Scientist: The target is an NR LBD domain-containing protein from Steinernema, possibly just one domain of it: MEKATRTAVTITIRADVPLIIEMLRTSFPPYYNFSSEQRSIYFRNFIGHFFVVDPAYRTSLLFPDENDQRYTMQCEQLYFCIDDMADYYREDSHVDVDEAVRMFSPMFQMIRAHLKEPMVNLGLTKPEMIAVLGLCLLADGKEGASEESAEQCAAARQILYRELFEECKANAGEENVSVRLGTIIGLVPSVMKLSTKFVSKLSIAKLFGIMEFDPKIYNLFPDTI

The starting design is a 63-residue minibinder: MSEEEREVEEFRRELREFYERFGPIATGLVFLVEAKVLRRKGILSSEEHIRIYREVVEEMERR

The predicted pose of the binder on its target:
Amino acid sequence: MEKATRTAVTITIRADVPLIIEMLRTSFPPYYNFSSEQRSIYFRNFIGHFFVVDPAYRTSLLFPDENDQRYTMQCEQLYFCIDDMADYYREDSHVDVDEAVRMFSPMFQMIRAHLKEPMVNLGLTKPEMIAVLGLCLLADGKEGASEESAEQCAAARQILYRELFEECKANAGEENVSVRLGTIIGLVPSVMKLSTKFVSKLSIAKLFGIMEFDPKIYNLFPDTI
Amino acid sequence: MSEEEREVEEFRRELREFYERFGPIATGLVFLVEAKVLRRKGILSSEEHIRIYREVVEEMERR
């Protein structure tokens, strides 16, 4: 494990995003059958959800102790300390370090408390985490979704709910499966809220010149995805 | 078997296991989580990762 810099994390994210987009576009059911417009409607903000859930889950496995300030971004080889985030910016030439720490240290403490810690307390398994991601991607109520696209996503969600139920039953037993299932499904609105907050902080940081962003990273949420 | 070949075979094995237990949607999602790790190590290109995914899914659907 090596200490991350924002520069290293940025390079990693920049390289990951085209793979995610191409996989969803060409190979992911039901989305590979959608028009470009419909895919964009369902893909909106999923990248933000993905980059909140995946690192929180990896952190829950590597650093489960509630007092551990270490947090991993995007891969298990890199970590930073939430209580020493100035070090995370050490290679950045265009960051107001004090303002960045003030803005983002509390954000990662919020993710740790409201997502990583619940994941630890549940002993969340990889299939259960995968279902959370799928429910974020396939969410109902998307503005502009066609009836056909919504029906296909609803069918896909039914499959995910059944698979999640079976995994929860294997992990908690029949007596506790409903409580475990309900608790895990309850993570979905938490992910969405945290992701929205994180994206808002990125926008503020750019607007006030607190840090500079790779244009390919900052524009991850185009309407055409 | 080289270290790189072993990591690729582990990736294939996990995709097959997810497909068998959870079906194609969960398999696509685990691809998103895991393929970025192998790509960062420089073992496979993005196109090669997606090809492996398709090969596994086609294999499992034939069974």
């Amino acid at each position: 494990m090596e200490k991350a810099t924002r520069t290293a994390v940025t390079i990693t994210i920049r390289a990951d995003v085209p793979l995610i987009i191409e996989m969803l576009r060409t190979s992911f059911p039901p989305y590979y059958n959608f028009s470009s417009e419909q895919r964009s409607i369902y893909f909106r903000n999923f990248i933000g959800h993905f980059f909140v859930v995946d690192p929180a889950y990896r952190t829950s496995l590597l650093f489960p102790d509630e007092n551990d300030q270490r947090y991993t971004m995007q891969c298990e080889q890199l970590y930073f300390c939430i209580d020493d985030m100035a070090d995370y910016y050490r290679e950045d030439s265009h960051v107001d370090v004090d303002e960045a720490v003030r803005m983002f240290s509390p954000m990662f403490q919020m993710i740790r408390a409201h997502l990583k810690e619940p994941m630890v307390n549940l002993g969340l398994t990889k299939p259960e985490m995968i279902a959370v991601l799928g429910l974020c991607l396939l969410a109902d109520g998307k503005e502009g979704a066609s009836e056909e696209s919504a029906e296909q996503c609803a069918a896909a969600r039914q499959i995910l709910y059944r698979e999640l139920f079976e995994e929860c039953k294997a992990n908690a037993g029949e007596e506790n499966v409903s409580v475990r299932l309900g608790t895990i499904i309850g993570l979905v609105p938490s992910v969405m809220k945290l992701s929205t907050k994180f994206v808002s902080k990125l926008s503020i940081a750019k607007l006030f010149g607190i840090m500079e962003f790779d244009p390919k990273i900052y524009n991850l949420f185009p309407d055409t995805i | 078997m080289s270290e790189e070949e072993r990591e690729v075979e582990e990736f294939r094995r996990e995709l097959r296991e997810f497909y068998e237990r959870f079906g194609p949607i969960a398999t696509g999602l685990v691809f998103l989580v895991e393929a970025k790790v192998l790509r960062r190590k420089g073992i496979l290109s993005s196109e090669e990762h997606i090809r492996i995914y398709r090969e596994v899914v086609e294999e499992m659907e034939r069974r």

Where do they meet?

Colleague: Every structure and outcome here is computed, and none is measured. The binder's second helix lies across a largely helical site that includes the target's hydrophobic Leu19, Ile20, Met23, Phe46 and Ile130. Around these sit the target's charged Asp16, Asp54, Arg58, Lys126 and Glu167, and its loop from Met73 to Gln77. The binder's first and third helices cover the flanks.

Scientist: Do arginine 40 to glutamine and tyrosine 53 to arginine together reduce the binder's affinity?

Colleague: Yes, predicted affinity falls sharply. In the parent sequence, our best design so far, Arg40 on the second helix pairs with target Asp16, while Tyr53 on the third rests against target Met23 and Ser27. The candidate cannot be placed reliably. Losing either the salt bridge or the aromatic packing could be responsible.

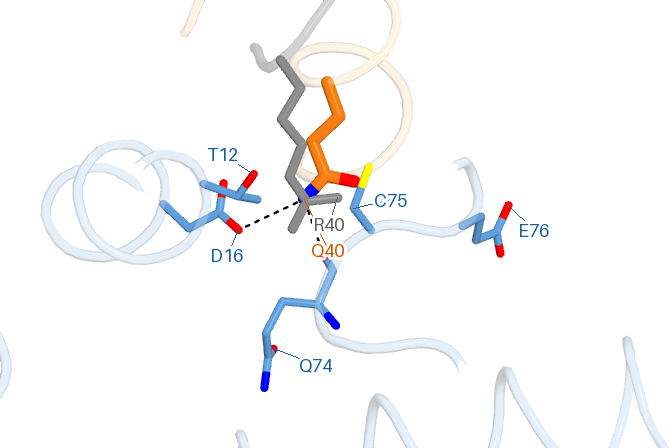
Arginine 40 to glutamine, with the old side chain gray, the new one orange, and target residues including Asp16, Gln74 and Cys75 blue. Each close-up shows one of several predicted models, with close polar atoms joined by dashes; the text goes by what most predictions agree on, which may be fewer bonds.

Scientist: Do isoleucine 25 to leucine and leucine 32 to tyrosine hurt binding?

Colleague: Yes, they hurt predicted binding badly, leaving no dependable arrangement. Both sit on the second helix, where Ile25 meets target Ala156, Ile159 and Leu160, and Leu32 meets target Ile20, Met23 and Phe46. Tyrosine's bulk and hydroxyl may suit that greasy patch poorly, though either replacement could contribute.

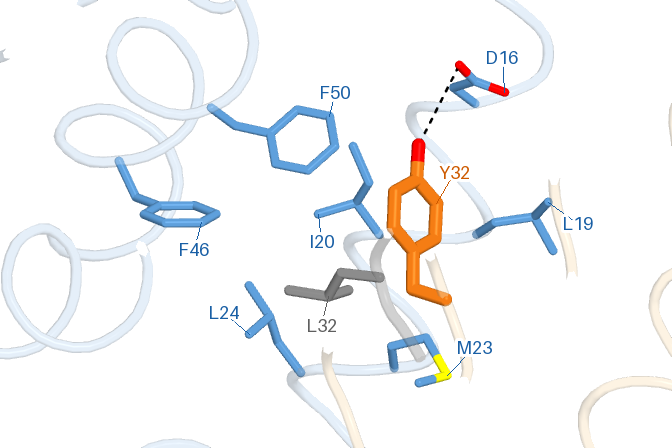
Leucine 32 to tyrosine, with target Ile20, Met23, Phe46 and Phe50.

Scientist: Suppose we change lysine 36 to arginine. Is this a poorer binder?

Colleague: No, it is predicted to be about as good. This second-helix position keeps its salt bridge to target Asp54 and adds one to Asp16, but stays near the target's positive Arg58. Binder Leu32 also loses target Phe46, so gains and losses may cancel. The parent sequence keeps lysine.

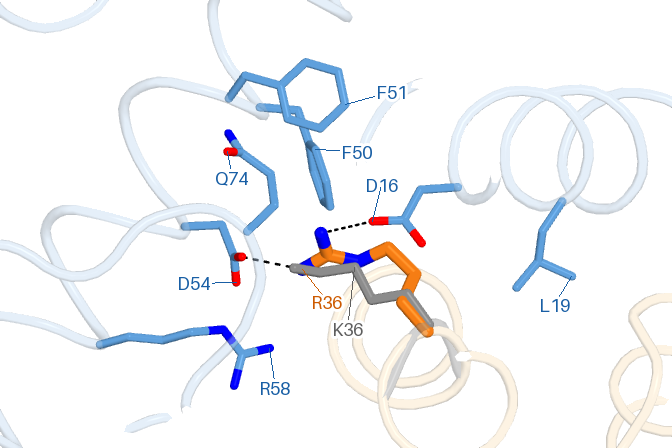
Lysine 36 to arginine, with target Asp16, Asp54 and Arg58.

Scientist: Is the arginine 39 to methionine candidate worse than the parent sequence?

Colleague: Yes, far worse in predicted binding. From the second helix, Arg39 pairs with target Asp16 and hydrogen-bonds to the backbone of target Ala15. Methionine does neither and settles against target Leu19, apparently a poor exchange for those polar bonds.

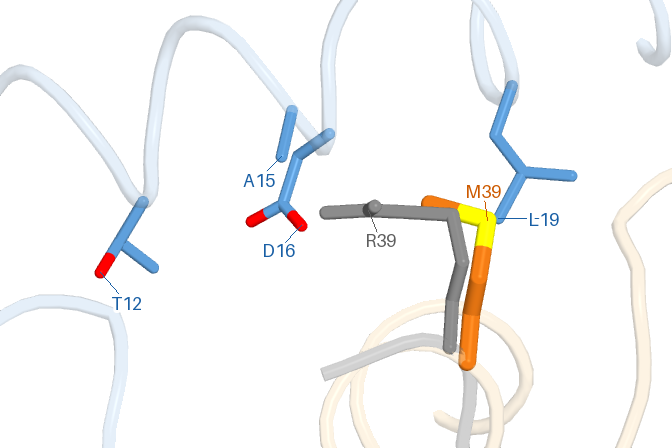
Arginine 39 to methionine, with target Ala15, Asp16 and Leu19.

Scientist: Is arginine 21 to tryptophan, with lysine 36 to arginine, likely to gain or lose affinity?

Colleague: It is expected to lose a great deal, and no trustworthy complex emerges. Tryptophan cannot keep the first helix's salt bridge from Arg21 to target Glu167. Since the replacement at 36 is neutral alone, tryptophan is the likelier cause.

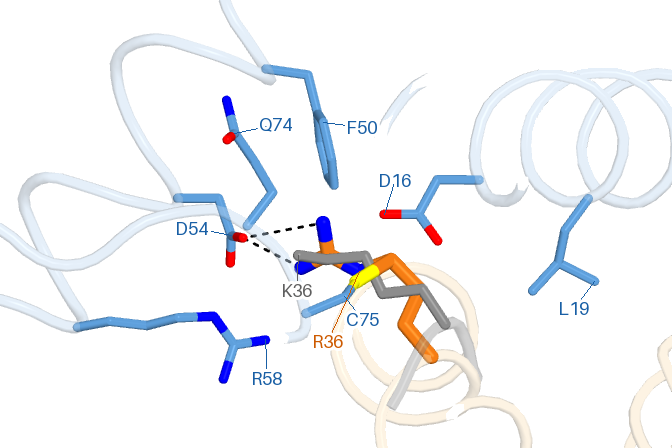
Lysine 36 to arginine, with target Asp16, Phe50 and Asp54.

Scientist: Does phenylalanine 22 to arginine reduce affinity?

Colleague: Yes, computed affinity drops steeply. Phe22, on the first helix, lies against target Pro127, Glu163 and Glu167. Those glutamates might seem to invite arginine, yet the candidate has no convincing placement, suggesting that the ring's packing matters more.

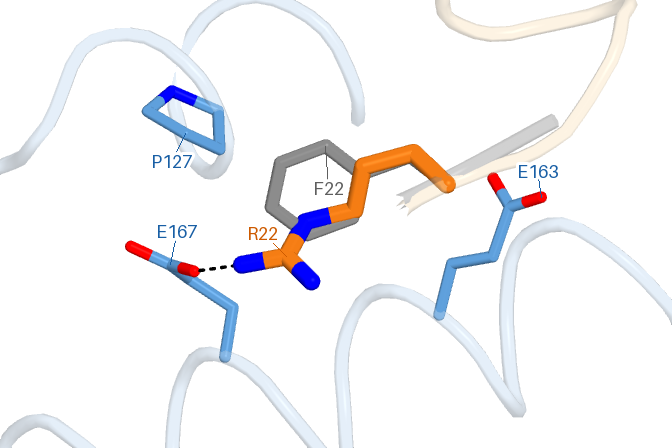
Phenylalanine 22 to arginine, with target Pro127, Glu163 and Glu167.

Scientist: Do phenylalanine 22 to alanine and proline 24 to alanine hurt binding?

Colleague: Yes, modelled binding suffers greatly, and the fit becomes uncertain. Alanine removes the ring that covers target Pro127. Binder Pro24 only grazes target Pro29 but may shape the start of the second helix, so I cannot separate their effects.

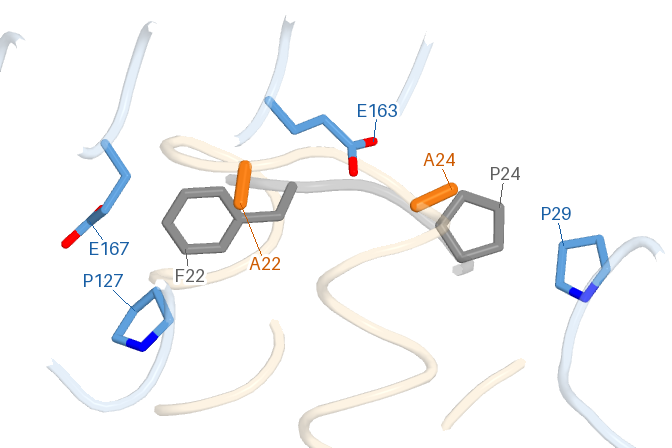
Phenylalanine 22 and proline 24 to alanine, with target Pro29, Pro127 and Glu163.

Scientist: Suppose we change leucine 32 to phenylalanine. Does that make a poorer binder?

Colleague: Yes, a much poorer one by prediction. The ring keeps target Ile20 and Met23 and reaches Leu19 and Phe50, but loses Phe46. Along the same helix, binder Ile25 loses target Ile159 and Leu160. Extra bulk may disturb how the helix sits, which would also fit the tyrosine candidate.

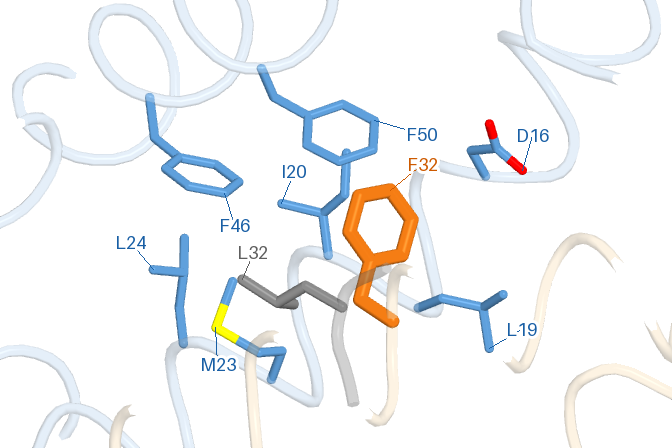
Leucine 32 to phenylalanine, with target Leu19, Ile20, Met23, Phe46 and Phe50.

Scientist: Is the lysine 41 to arginine candidate worse at binding?

Colleague: No, it is predicted to be better, and it becomes the parent sequence. Lys41, late in the second helix, has no lasting target contact, while arginine just brushes target Gln77. Binder Ile25 gains target Phe28, and binder Leu29 loses target Leu133. These small shifts do not clearly explain the gain.

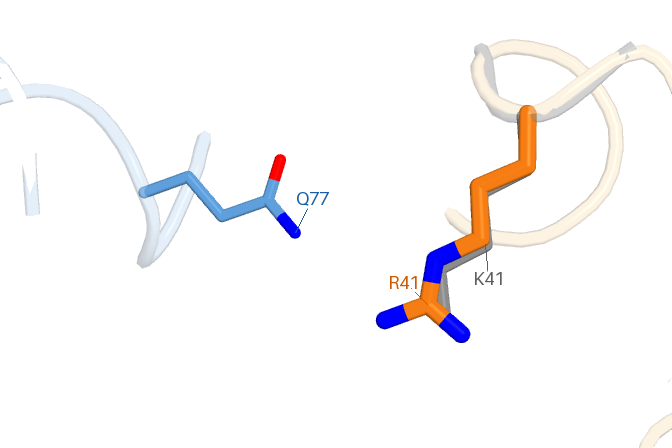
Lysine 41 to arginine, with target Gln77.

Scientist: On this parent sequence, is lysine 36 to arginine likely to gain or lose affinity?

Colleague: It is expected to lose affinity, so lysine stays. Here binder Lys36 hydrogen-bonds to target Gln74, and arginine gives that up while adding a salt bridge to target Asp16. Given the earlier neutral result, its value seems to depend on its neighbours.

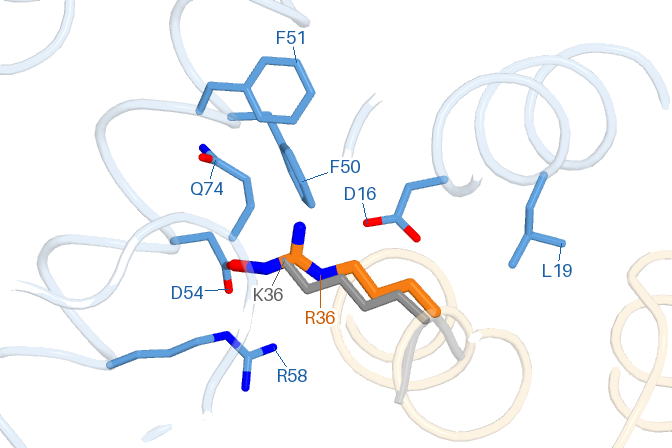
Lysine 36 to arginine, with target Asp16, Asp54, Arg58 and Gln74.

Scientist: Does lysine 36 to arginine together with arginine 40 to serine reduce affinity?

Colleague: No, predicted affinity increases, and both carry forward. Binder Arg36 bridges target Asp16 and Asp54, bonds to the backbone of Met73 and avoids Arg58. Binder Arg40 only leans on target Cys75 by now, whereas Ser40 makes a backbone hydrogen bond with target Gln77. The smaller neighbour may give Arg36 room, though serine is untested alone.

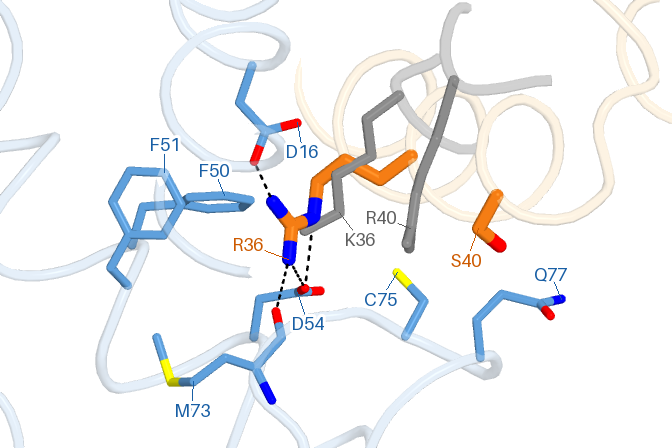
Lysine 36 to arginine and arginine 40 to serine, with target Asp16, Asp54, Met73 and Gln77.

Scientist: Do leucine 29 to arginine and glutamate 34 to arginine hurt binding?

Colleague: Yes, severely in the prediction, which finds no reliable complex. On the second helix, Leu29 nestles among target Met23, Phe46, Ile130 and Leu133, and Glu34 pairs with target Arg58 and Lys126. One replacement probably buries a charge, while the other may turn attraction into repulsion.

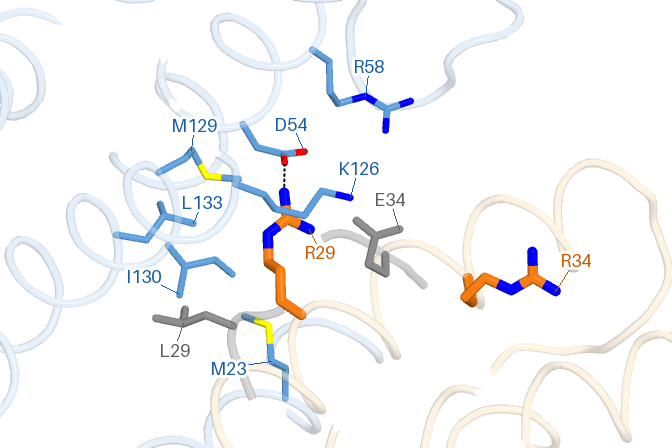
Leucine 29 and glutamate 34 to arginine, with target Met23, Arg58, Lys126 and Ile130.

Scientist: Suppose we change serine 46 to aspartate and tyrosine 53 to arginine. Is the binder poorer?

Colleague: Yes, it is computed to be far poorer. On the third helix, Ser46 touches target Leu19, and aspartate loses that contact. Arg53 keeps target Met23 but loses tyrosine's packing against Glu22 and Thr26 and its hydrogen bond to Ser27. Either loss could loosen this flank.

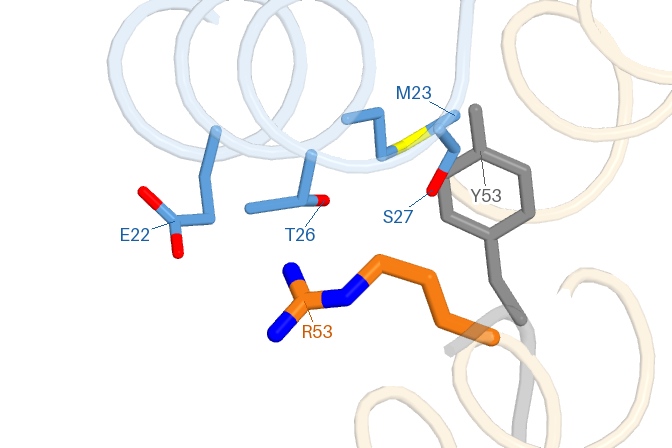
Tyrosine 53 to arginine, with target Glu22, Met23, Thr26 and Ser27.

Scientist: Is the candidate with phenylalanine 18 to tyrosine and histidine 49 to alanine worse than the parent sequence?

Colleague: No, its predicted binding is better, and both are kept. On the first helix, Tyr18 covers target Pro127 and Ile130 as phenylalanine does. Position 49, on the third, has no steady contact either way. Elsewhere, binder Val33 gains a backbone hydrogen bond to target Arg58, and binder Arg36 bonds to target Gln74 while nearing Arg58. The benefit may be indirect, and neither replacement can claim it alone.

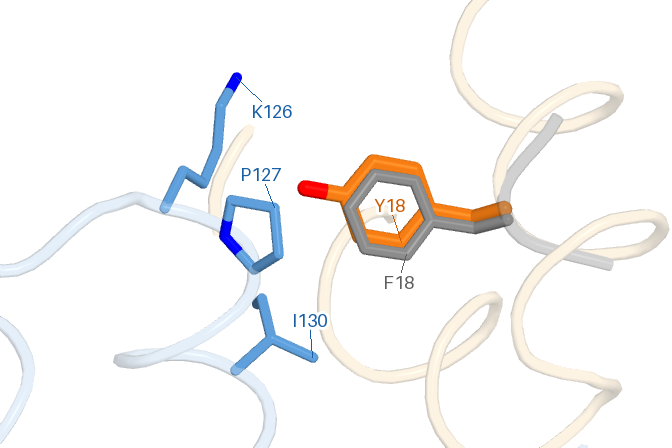
Phenylalanine 18 to tyrosine, with target Lys126, Pro127 and Ile130.

Scientist: Is tyrosine 53 to phenylalanine likely to gain or lose affinity?

Colleague: Likely neither, as predicted affinity holds. The ring still meets target Glu22 and Thr26, though it loses Met23 and the hydrogen bond to Ser27. That suggests the hydroxyl is dispensable, but the parent sequence keeps tyrosine.

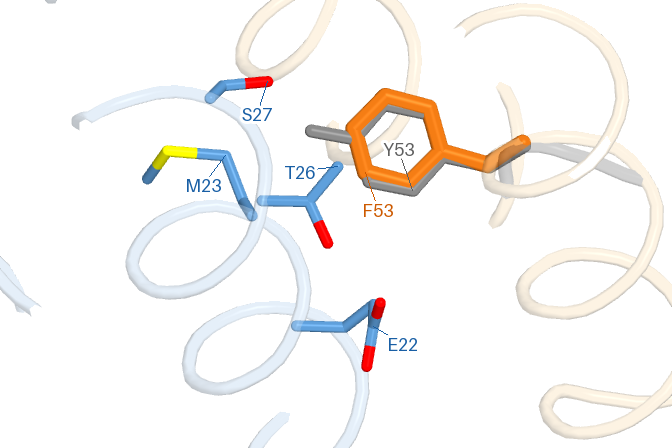
Tyrosine 53 to phenylalanine, with target Glu22, Met23, Thr26 and Ser27.

Scientist: Does arginine 54 to asparagine reduce affinity?

Colleague: No, modelled affinity seems steady. Arg54, on the third helix, pairs with target Glu22 but sits near the target's positive Arg25. Asparagine instead hydrogen-bonds to target Glu22 and Thr26, plausibly an even trade. Arginine stays.

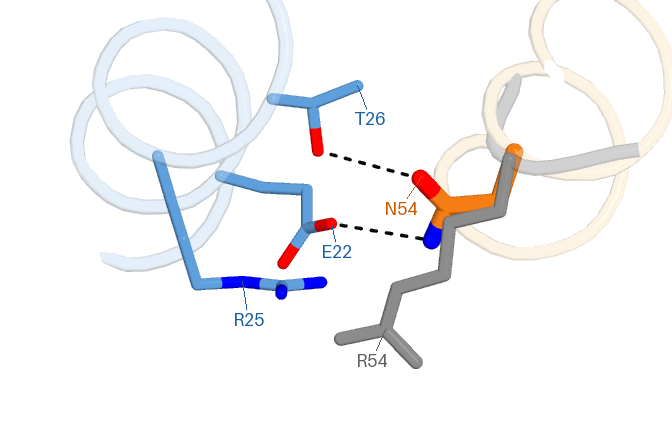
Arginine 54 to asparagine, with target Glu22, Arg25 and Thr26.

Scientist: Which design is best overall?

Colleague: It combines phenylalanine 18 to tyrosine, lysine 36 to arginine, arginine 40 to serine, lysine 41 to arginine and histidine 49 to alanine. Its interface is confidently modelled, and it is predicted to bind far better than the start: MSEEEREVEEFRRELREYYERFGPIATGLVFLVEARVLRSRGILSSEEAIRIYREVVEEMERR

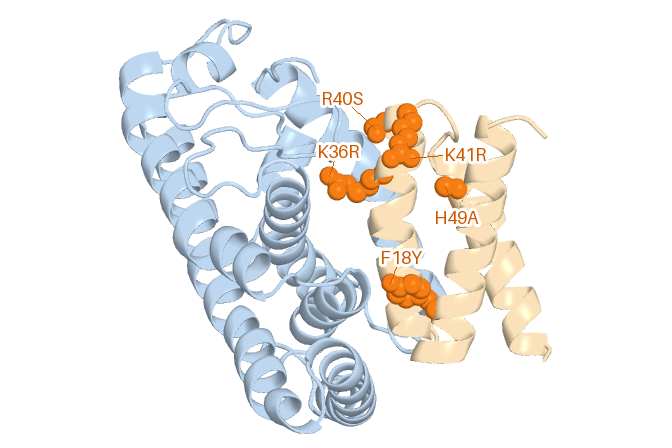
The final complex, with the target pale blue, the binder pale orange, and side chains that differ from the start as orange spheres.

Scientist: So what does this target want from a binder?

Colleague: The predictions favor a hydrophobic second helix, with leucines at binder positions 29 and 32 against the patch around target Phe46. They favor aromatic flanks, with binder positions 18 and 22 on target Pro127 and position 53 beside target Thr26. Matching charges surround these: binder Arg39 with target Asp16, binder Arg21 with target Glu167, and binder Glu34 with target Lys126. Near the target's loop they favor binder Arg41, and Arg36 when Ser40 accompanies it, while position 54 accepts arginine or asparagine.

They argue against a bulky ring at 32, arginine at 22 and methionine at 39. Arginine at 29, 34 or 53 also looks worth avoiding, although that evidence comes only from paired replacements.